# Side-chain replacements in a nanobody against biphenyl 2,3-dioxygenase

The target was biphenyl 2,3-dioxygenase from Alphaproteobacteria, possibly a single domain of it: MSLGHGDLSKASLLSPEELEQSVVITDPSLPDNPMIFISEEFEKQTGYSPEESLGKNCRFLQGPETDPLAIEVIRKALSEKDELTIDILNYAKNGAKFWNRLRIRPLYSDSGEVLFFAGAQNPISKESVRPNSIKRISD

The starting binder was a 117-residue nanobody (VHH): EVQLVESGGGLVQPGRSLTLSCAASGSSISLDLMGWYRQAPGKQRELVAAIHFTMTKYADSVKGRFTISRDNAKNSIYLQMNSLRPEDTALYYCARAPWNRSRFDYWGQGTQVTVSS

Folding the sequences together gives this model.
């Protein structure tokens, strides 16, 4: 798979501020909307290397206790090109579960084509988790 | 207030190179989607190149000839335009979509590039 014109080996060109955030970028013009960029903080949070992550859809972080409704809400939001904030249970490489307050937004060209999806990951405590049935808010 | 100021346009001969710059005022562009657009007379404005973090996209017509880059320390983006053609003649705009926005909300005034022999 080609990663377009980006050079992922150039992660060192990111500012210190960018490198401190857990962010992924996906490219919906490629099959299955794969991750084409992951931040260093994403790697620390999940335990997966860029080689294990790039080219894959973020669903690989899901596991047995991940709510299927949350998965479907994410799929629908990506298909409809909607912004989404949702709490989803993810699994690190070592098997540890962590709650992720995931914020997804499409990034549009002026003509309305989606160029990328940006996803920001924010670990949260289980006590902060919101029911998925109320997550569909335009914010 | 966010402002975008383009520079570097001019009249050049076909086959030559030109570098456009766009300086952003206000908050850092480090997390933002940044882009270059162009508009030729009588045509719709079109995306030329976009950059978010290190990820780039290019219009098919400029792939291999144009390179977008970002310098966070100078809060600026650049467009290196090589092998220029007459059809690249246009007013070139810098555009900015802040991290918390999905669309390009801020636009510069543009810098004219004219490719003519």
């Amino acid at each position: 798979m080609s990663l377009g014109h980006g050079d992922l080996s150039k992660a060192s060109l990111l500012s210190p501020e960018e490198l401190e955030q857990s962010v992924v970028i996906t490219d919906p013009s490629l099959p299955d909307n794969p991750m084409i960029f992951i931040s260093e903080e994403f790697e620390k949070q999940t335990g997966y290397s860029p080689e294990e992550s790039l080219g894959k859809n973020c669903r690989f972080l899901q596991g047995p206790e991940t709510d299927p409704l949350a998965i479907e809400v994410i799929r629908k939001a990506l298909s409809e090109k909607d912004e989404l904030t949702i709490d989803i249970l993810n699994y690190a490489k070592n098997g540890a579960k962590f709650w992720n307050r995931l914020r997804i937004r499409p990034l549009y060209s002026d003509s309305g084509e989606v160029l990328f999806f940006a996803g920001a990951q924010n670990p949260i405590s289980k006590e902060s988790v919101r029911p998925n049935s109320i997550k569909r808010i335009s914010d | 207030e966010v402002q975008l100021v383009e520079s570097g346009g001019g009249l050049v001969q076909p086959g030559r190179s030109l570098t456009l710059s766009c300086a952003a005022s206000g908050s850092s562009i480090s997390l933002d989607l940044m882009g270059w657009y162009r508009q030729a007379p009588g045509k719709q404005r079109e995306l030329v190149a976009a950059i978010h973090f290190t990820m780039t996209k290019y219009a098919d017509s400029v792939k291999g000839r144009f390179t977008i880059s970002r310098d966070n320390a100078k809060n600026s983006i650049y467009l290196q335009m090589n092998s220029l053609r007459p059809e690249d003649t246009a007013l070139y705009y810098c555009a900015r979509a802040p991290w918390n926005r999905s669309r390009f909300d801020y636009w510069g005034q543009g810098t004219q590039v004219t490719v003519s022999s």

The site centred on the target's β-strands, where Val23, Ile25, Ile36, Phe37, Leu107 and Phe116 offered a hydrophobic surface to the binder's Leu33 in CDR1 and His52, Phe53 and Met55 in CDR2. CDR3 ran along the target strand from Arg105 to Ser109, making backbone hydrogen bonds. Salt bridges joined binder Lys57 to target Asp27 and binder Arg45 to target Asp110, both acids lying in loops.

Every structure and effect described here came from a computed assessment of the interface, and none was measured. Numbering is sequential along each chain and follows no antibody scheme. Each variant was compared with the reference, meaning the best design up to that point.

## L31G and F53L

The predicted verdict on L31G with F53L was reduced binding. Binder Leu31, in CDR1, had made no consistent contact, whereas the Phe53 ring had rested on target Val23, Ile25 and Phe37. The variant could not be placed reliably on the target. Glycine can loosen a loop and leucine offers less surface than phenylalanine, but this pair did not separate the two effects. The starting design remained the reference.

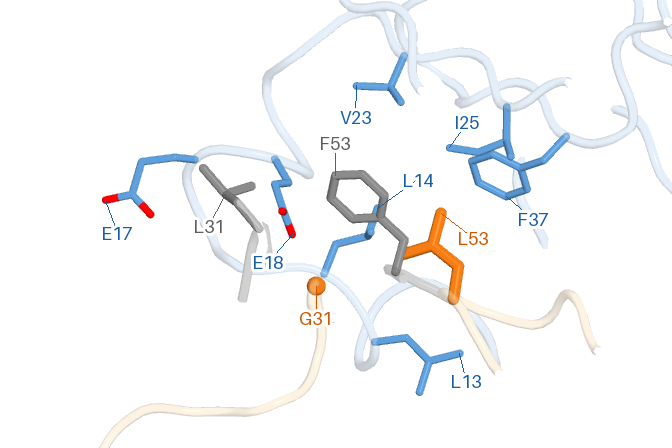
L31G and F53L near target Leu14, Glu18, Val23, Ile25 and Phe37, with old side chains in gray, new ones in orange and target residues in blue. Dashes in these pictures mark polar contacts in a single prediction; the text goes by what most predictions agree on, which may be fewer bonds.

## L31T

Grafting L31T onto the reference loosened its modelled grip on the target. Binder Leu31 had no regular partner to lose, and the variant's binding geometry was uncertain, so the contacts did not explain the result. A polar, β-branched threonine may have changed the preferred shape of CDR1.

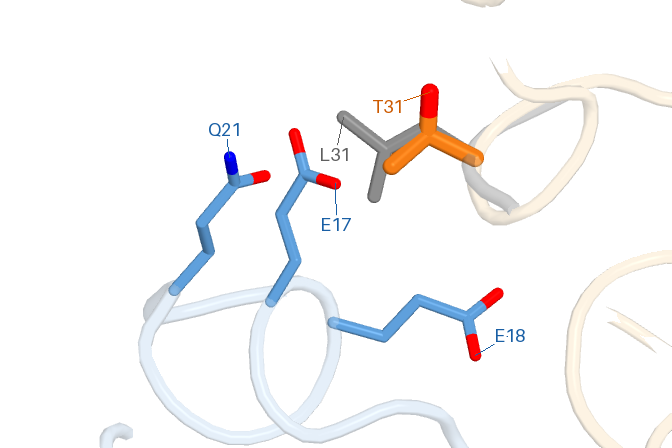
L31T laid onto the reference pose, beside target Glu17, Glu18 and Gln21.

## L31N and F53L

The variant carrying L31N and F53L was predicted to bind less strongly. A small amide replaced the CDR1 leucine, and CDR2 again gave up the ring that had covered target Val23, Ile25 and Phe37. No dependable pose emerged, and either replacement could have contributed.

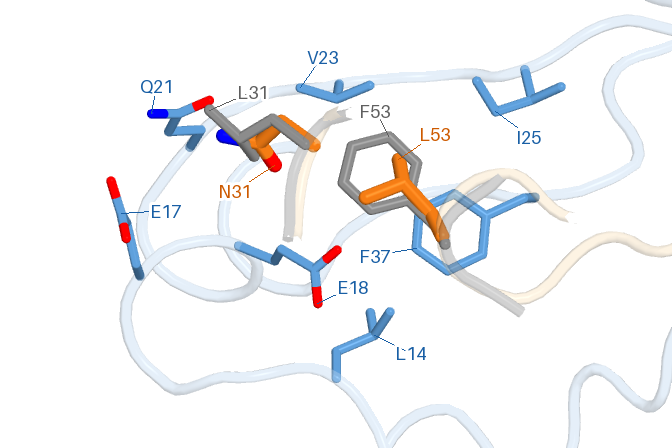
L31N and F53L laid onto the reference pose, with target Glu18, Gln21, Val23, Ile25 and Phe37.

## F53L

For F53L alone, the computed verdict was reduced binding. The replacement was therefore unfavorable even with binder Leu31 intact. Leucine's own contacts could not be established, but hydrophobicity alone seemed insufficient: the patch of target Val23, Ile25 and Phe37 probably suited a broad, flat ring better than a branched chain.

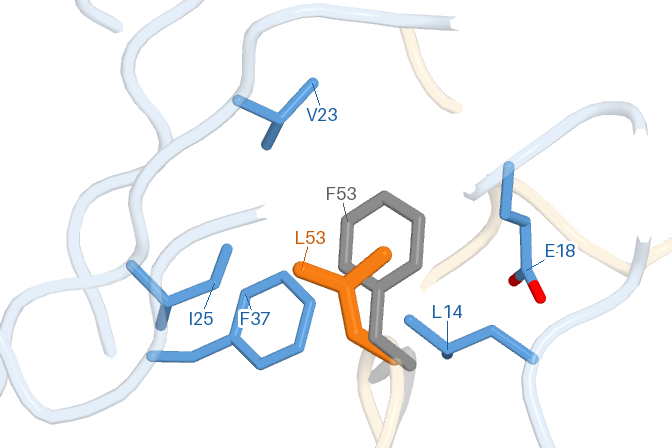
F53L superimposed on the reference pose, near target Val23, Ile25 and Phe37.

## N100S

Introducing N100S weakened the reference's predicted hold on the target. Binder Asn100, in CDR3, had only grazed target Arg105, and the serine variant had no well-defined placement. So slight a contact hardly accounted for the loss, which may instead have reflected the conformation of the loop.

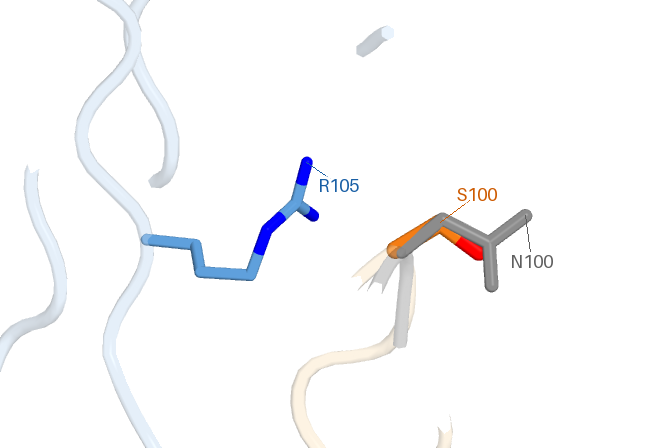
N100S laid onto the reference pose, beside target Arg105.

## L31N and W99S

The variant combining L31N and W99S was expected to bind less strongly. Binder Trp99, in CDR3, had leaned against target Ala120 and made a backbone hydrogen bond to target Arg105, while Leu31 had lacked a steady partner. Serine could hardly replace the indole's surface, but with two replacements and no reliable pose, the loss could not be assigned to either.

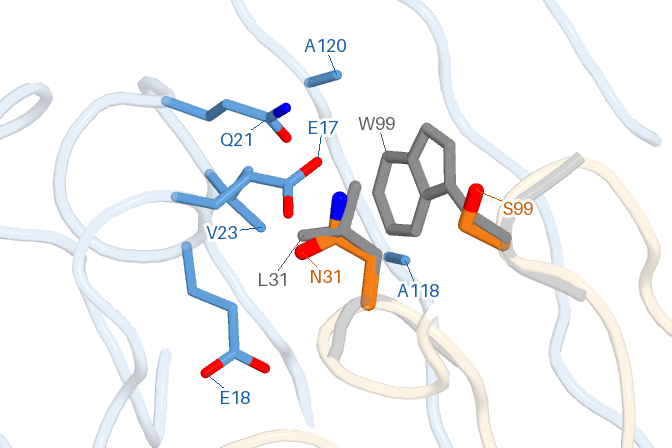
L31N and W99S laid onto the reference pose, with target Glu18, Gln21, Val23, Ala118 and Ala120.

## F53V and R103L

The modelled verdict on F53V with R103L was reduced binding. Binder Phe53 had covered its hydrophobic patch, and binder Arg103, in CDR3, had lain against target Tyr108. Neither new side chain could be located with confidence. Valine is smaller still than leucine, so the result fitted F53L, although R103L may have shared the blame.

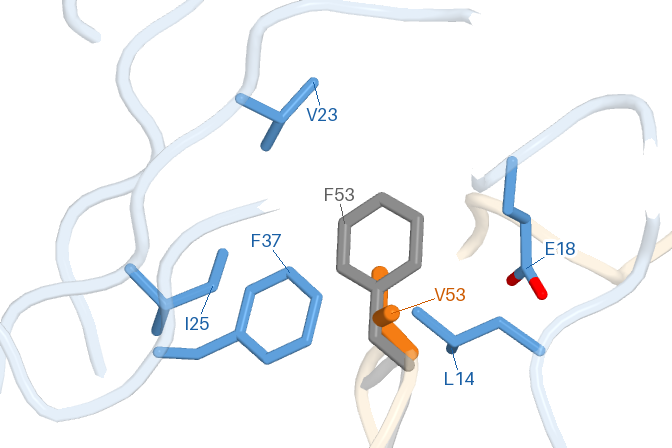
F53V superimposed on the reference pose, near target Val23, Ile25 and Phe37.

## F53S

Putting F53S into the reference loosened its computed grip. A small hydroxyl side chain replaced the ring that had met target Val23, Ile25 and Phe37, and the pose became uncertain. As with leucine, lost nonpolar coverage was the likely cause. The starting design was still the reference.

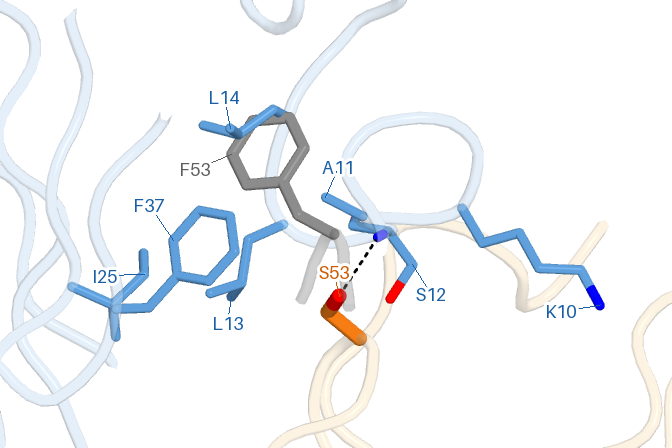
F53S with target Lys10, Leu13, Leu14, Ile25 and Phe37.

## H52I

The H52I variant was predicted to bind far more strongly. Binder His52, in CDR2, had touched target Ile25 and Leu107, whereas isoleucine sat against Ile25 and Phe116. These nonpolar side chains offer no hydrogen-bond partners for an imidazole, so a hydrocarbon was probably cheaper to bury among them and may also have fitted better. This variant became the reference.

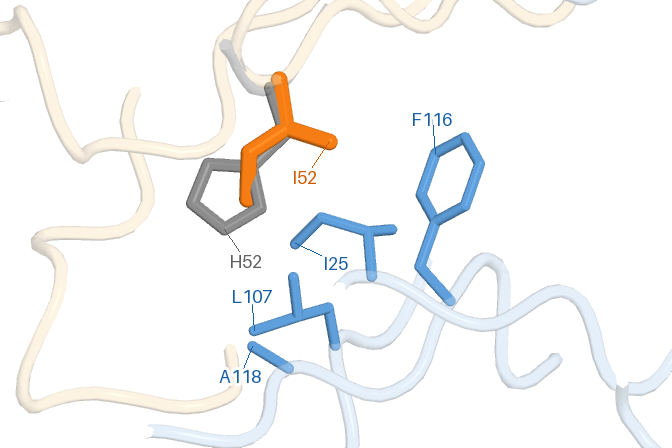
H52I among target Ile25, Leu107, Phe116 and Ala118.

## L33Q

The predicted verdict on L33Q was greatly reduced binding. In the new reference, binder Leu33 in CDR1 had rested on target Phe116; with glutamine, no trustworthy pose was found. The likely explanation mirrored that for position 52, since an amide pressed against a hydrophobic surface sheds water without gaining a partner. Leu33 was kept.

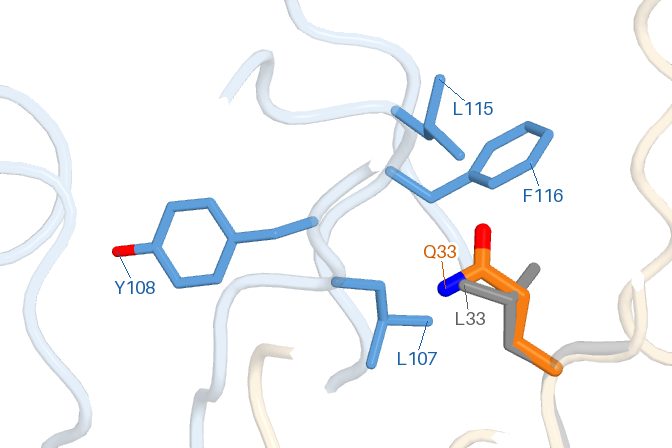
L33Q laid onto the reference pose, near target Leu107, Tyr108, Leu115 and Phe116.

## T54Q and N100G

Grafting T54Q and N100G onto the reference improved its modelled grip. In CDR2, Thr54 had made no lasting contact, while the longer glutamine just reached target Phe37. In CDR3, Asn100 had brushed the target's Arg103 and Arg105, and glycine kept only a light touch on Arg105. The backbone hydrogen bond from binder Trp99 to target Arg105 disappeared.

These contacts did not readily explain a gain. Glycine may have allowed a backbone shape that neither asparagine nor serine favored, but neither T54Q nor N100G was tested alone. Both were carried forward with H52I.

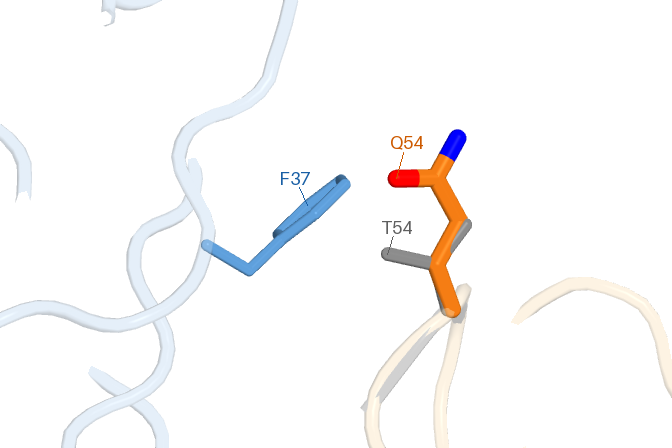
T54Q beside target Phe37, with the previous binder laid onto the new pose.

## W99Y

The W99Y variant was expected to bind less strongly. Binder Trp99 had by now settled against target Val23 and Ala118. Tyrosine made only glancing contacts with target Gln21, Val23 and Arg105, and the binder shifted on the target. The smaller, more polar ring apparently could not fill the indole's place, and tryptophan stayed.

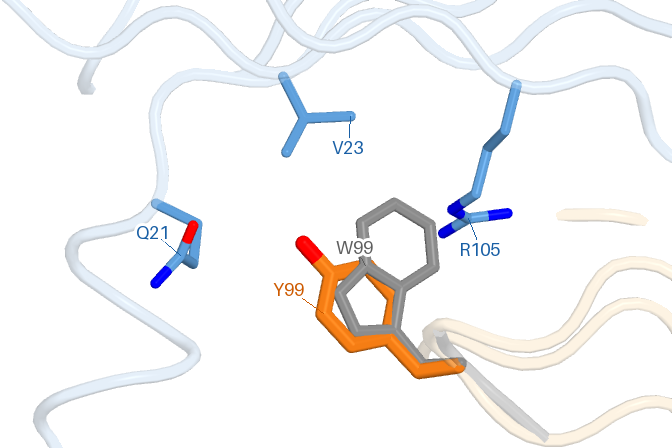
W99Y near target Gln21, Val23 and Arg105, with the previous binder laid onto the new pose.

## S102M

The computed verdict on S102M was essentially unchanged binding. Binder Ser102, in CDR3, had hydrogen-bonded to the backbone of target Pro106. Methionine lost that bond but added packing against target Glu83, Arg105 and Pro106. Both residues touched target Tyr108 and paired with it backbone to backbone. The extra packing plausibly offset the lost bond, and the reference kept serine.

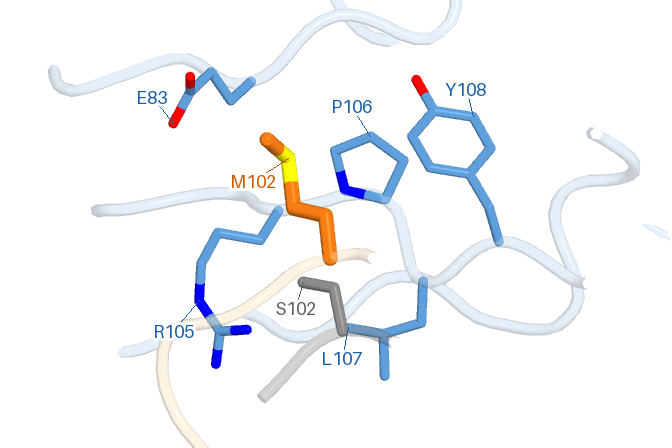
S102M with target Glu83, Arg105, Pro106, Leu107 and Tyr108.

## M55A

Adding M55A tightened the reference's predicted hold. Binder Met55, in CDR2, had contacted target Ile36, Phe37 and Phe116; alanine met Ile25, Ile36 and Phe116. The neighboring binder Gln54 now packed against target Phe37, although binder Lys57 lost a hydrogen bond to target Ser29. Trimming the side chain perhaps let the loop seat more closely while keeping this position nonpolar. M55A joined the reference.

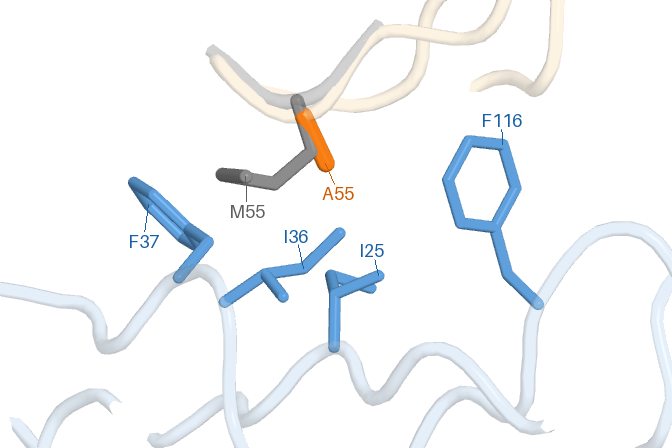
M55A among target Ile25, Ile36, Phe37 and Phe116, with the previous binder laid onto the new pose.

## F53Y and Q54Y

The variant with F53Y and Q54Y was predicted to bind far less strongly. Binder Tyr53 retained phenylalanine's contacts with target Val23, Ile25 and Phe37 but lost one with Glu18, and binder Tyr54 lay on target Phe37 as glutamine had. Such modest changes did not explain so large a loss. A buried hydroxyl or crowding between adjacent rings was possible, though neither replacement was isolated. Both were dropped.

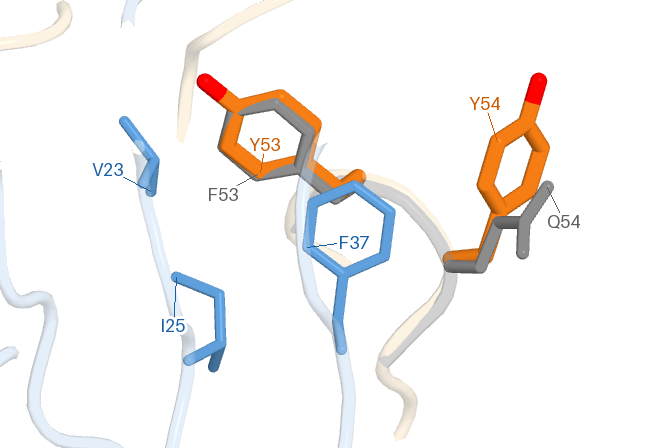
F53Y and Q54Y near target Val23, Ile25 and Phe37, with the previous binder laid onto the new pose.

## The design with H52I, T54Q, M55A and N100G

The best design carried H52I, T54Q, M55A and N100G: EVQLVESGGGLVQPGRSLTLSCAASGSSISLDLMGWYRQAPGKQRELVAAIIFQATKYADSVKGRFTISRDNAKNSIYLQMNSLRPEDTALYYCARAPWGRSRFDYWGQGTQVTVSS

Its predicted binding was far better than that of the starting design, and its interface was modelled with confidence. Binder Ile52 touched target Ile25, Leu107 and Phe116. The binder also engaged the helical residue Glu18 of the target, through packing by Ser30 and Leu31, a salt bridge from Arg70 and a hydrogen bond from Asn72.

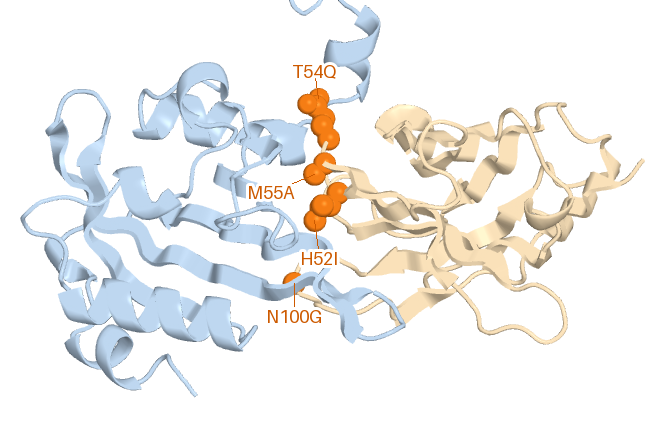
The whole final complex, with the target in pale blue, the binder in pale orange and side chains that differ from the start as orange spheres.

## What this target wants from a binder

The predictions favored well-fitted nonpolar side chains against the target's strands: leucine at binder position 33, isoleucine at 52, phenylalanine at 53, alanine at 55 and tryptophan at 99. The preferred size depended on position, with smaller residues faring worse at 53 and 99 but alanine outdoing methionine at 55. Gln54 and Gly100 were favored as a pair, and leucine was preferred to threonine at 31.

Around that core, the best model retained the salt bridges from binder Arg45 and Lys57 to target Asp110 and Asp27, though no variant tested them. It also kept the backbone pairing of binder position 102 with target Tyr108, which accepted either serine or methionine.

The predictions argued against polar side chains at binder positions 33 and 52, serine in place of Asn100, paired tyrosines at 53 and 54, and giving up the rings of Phe53 or Trp99.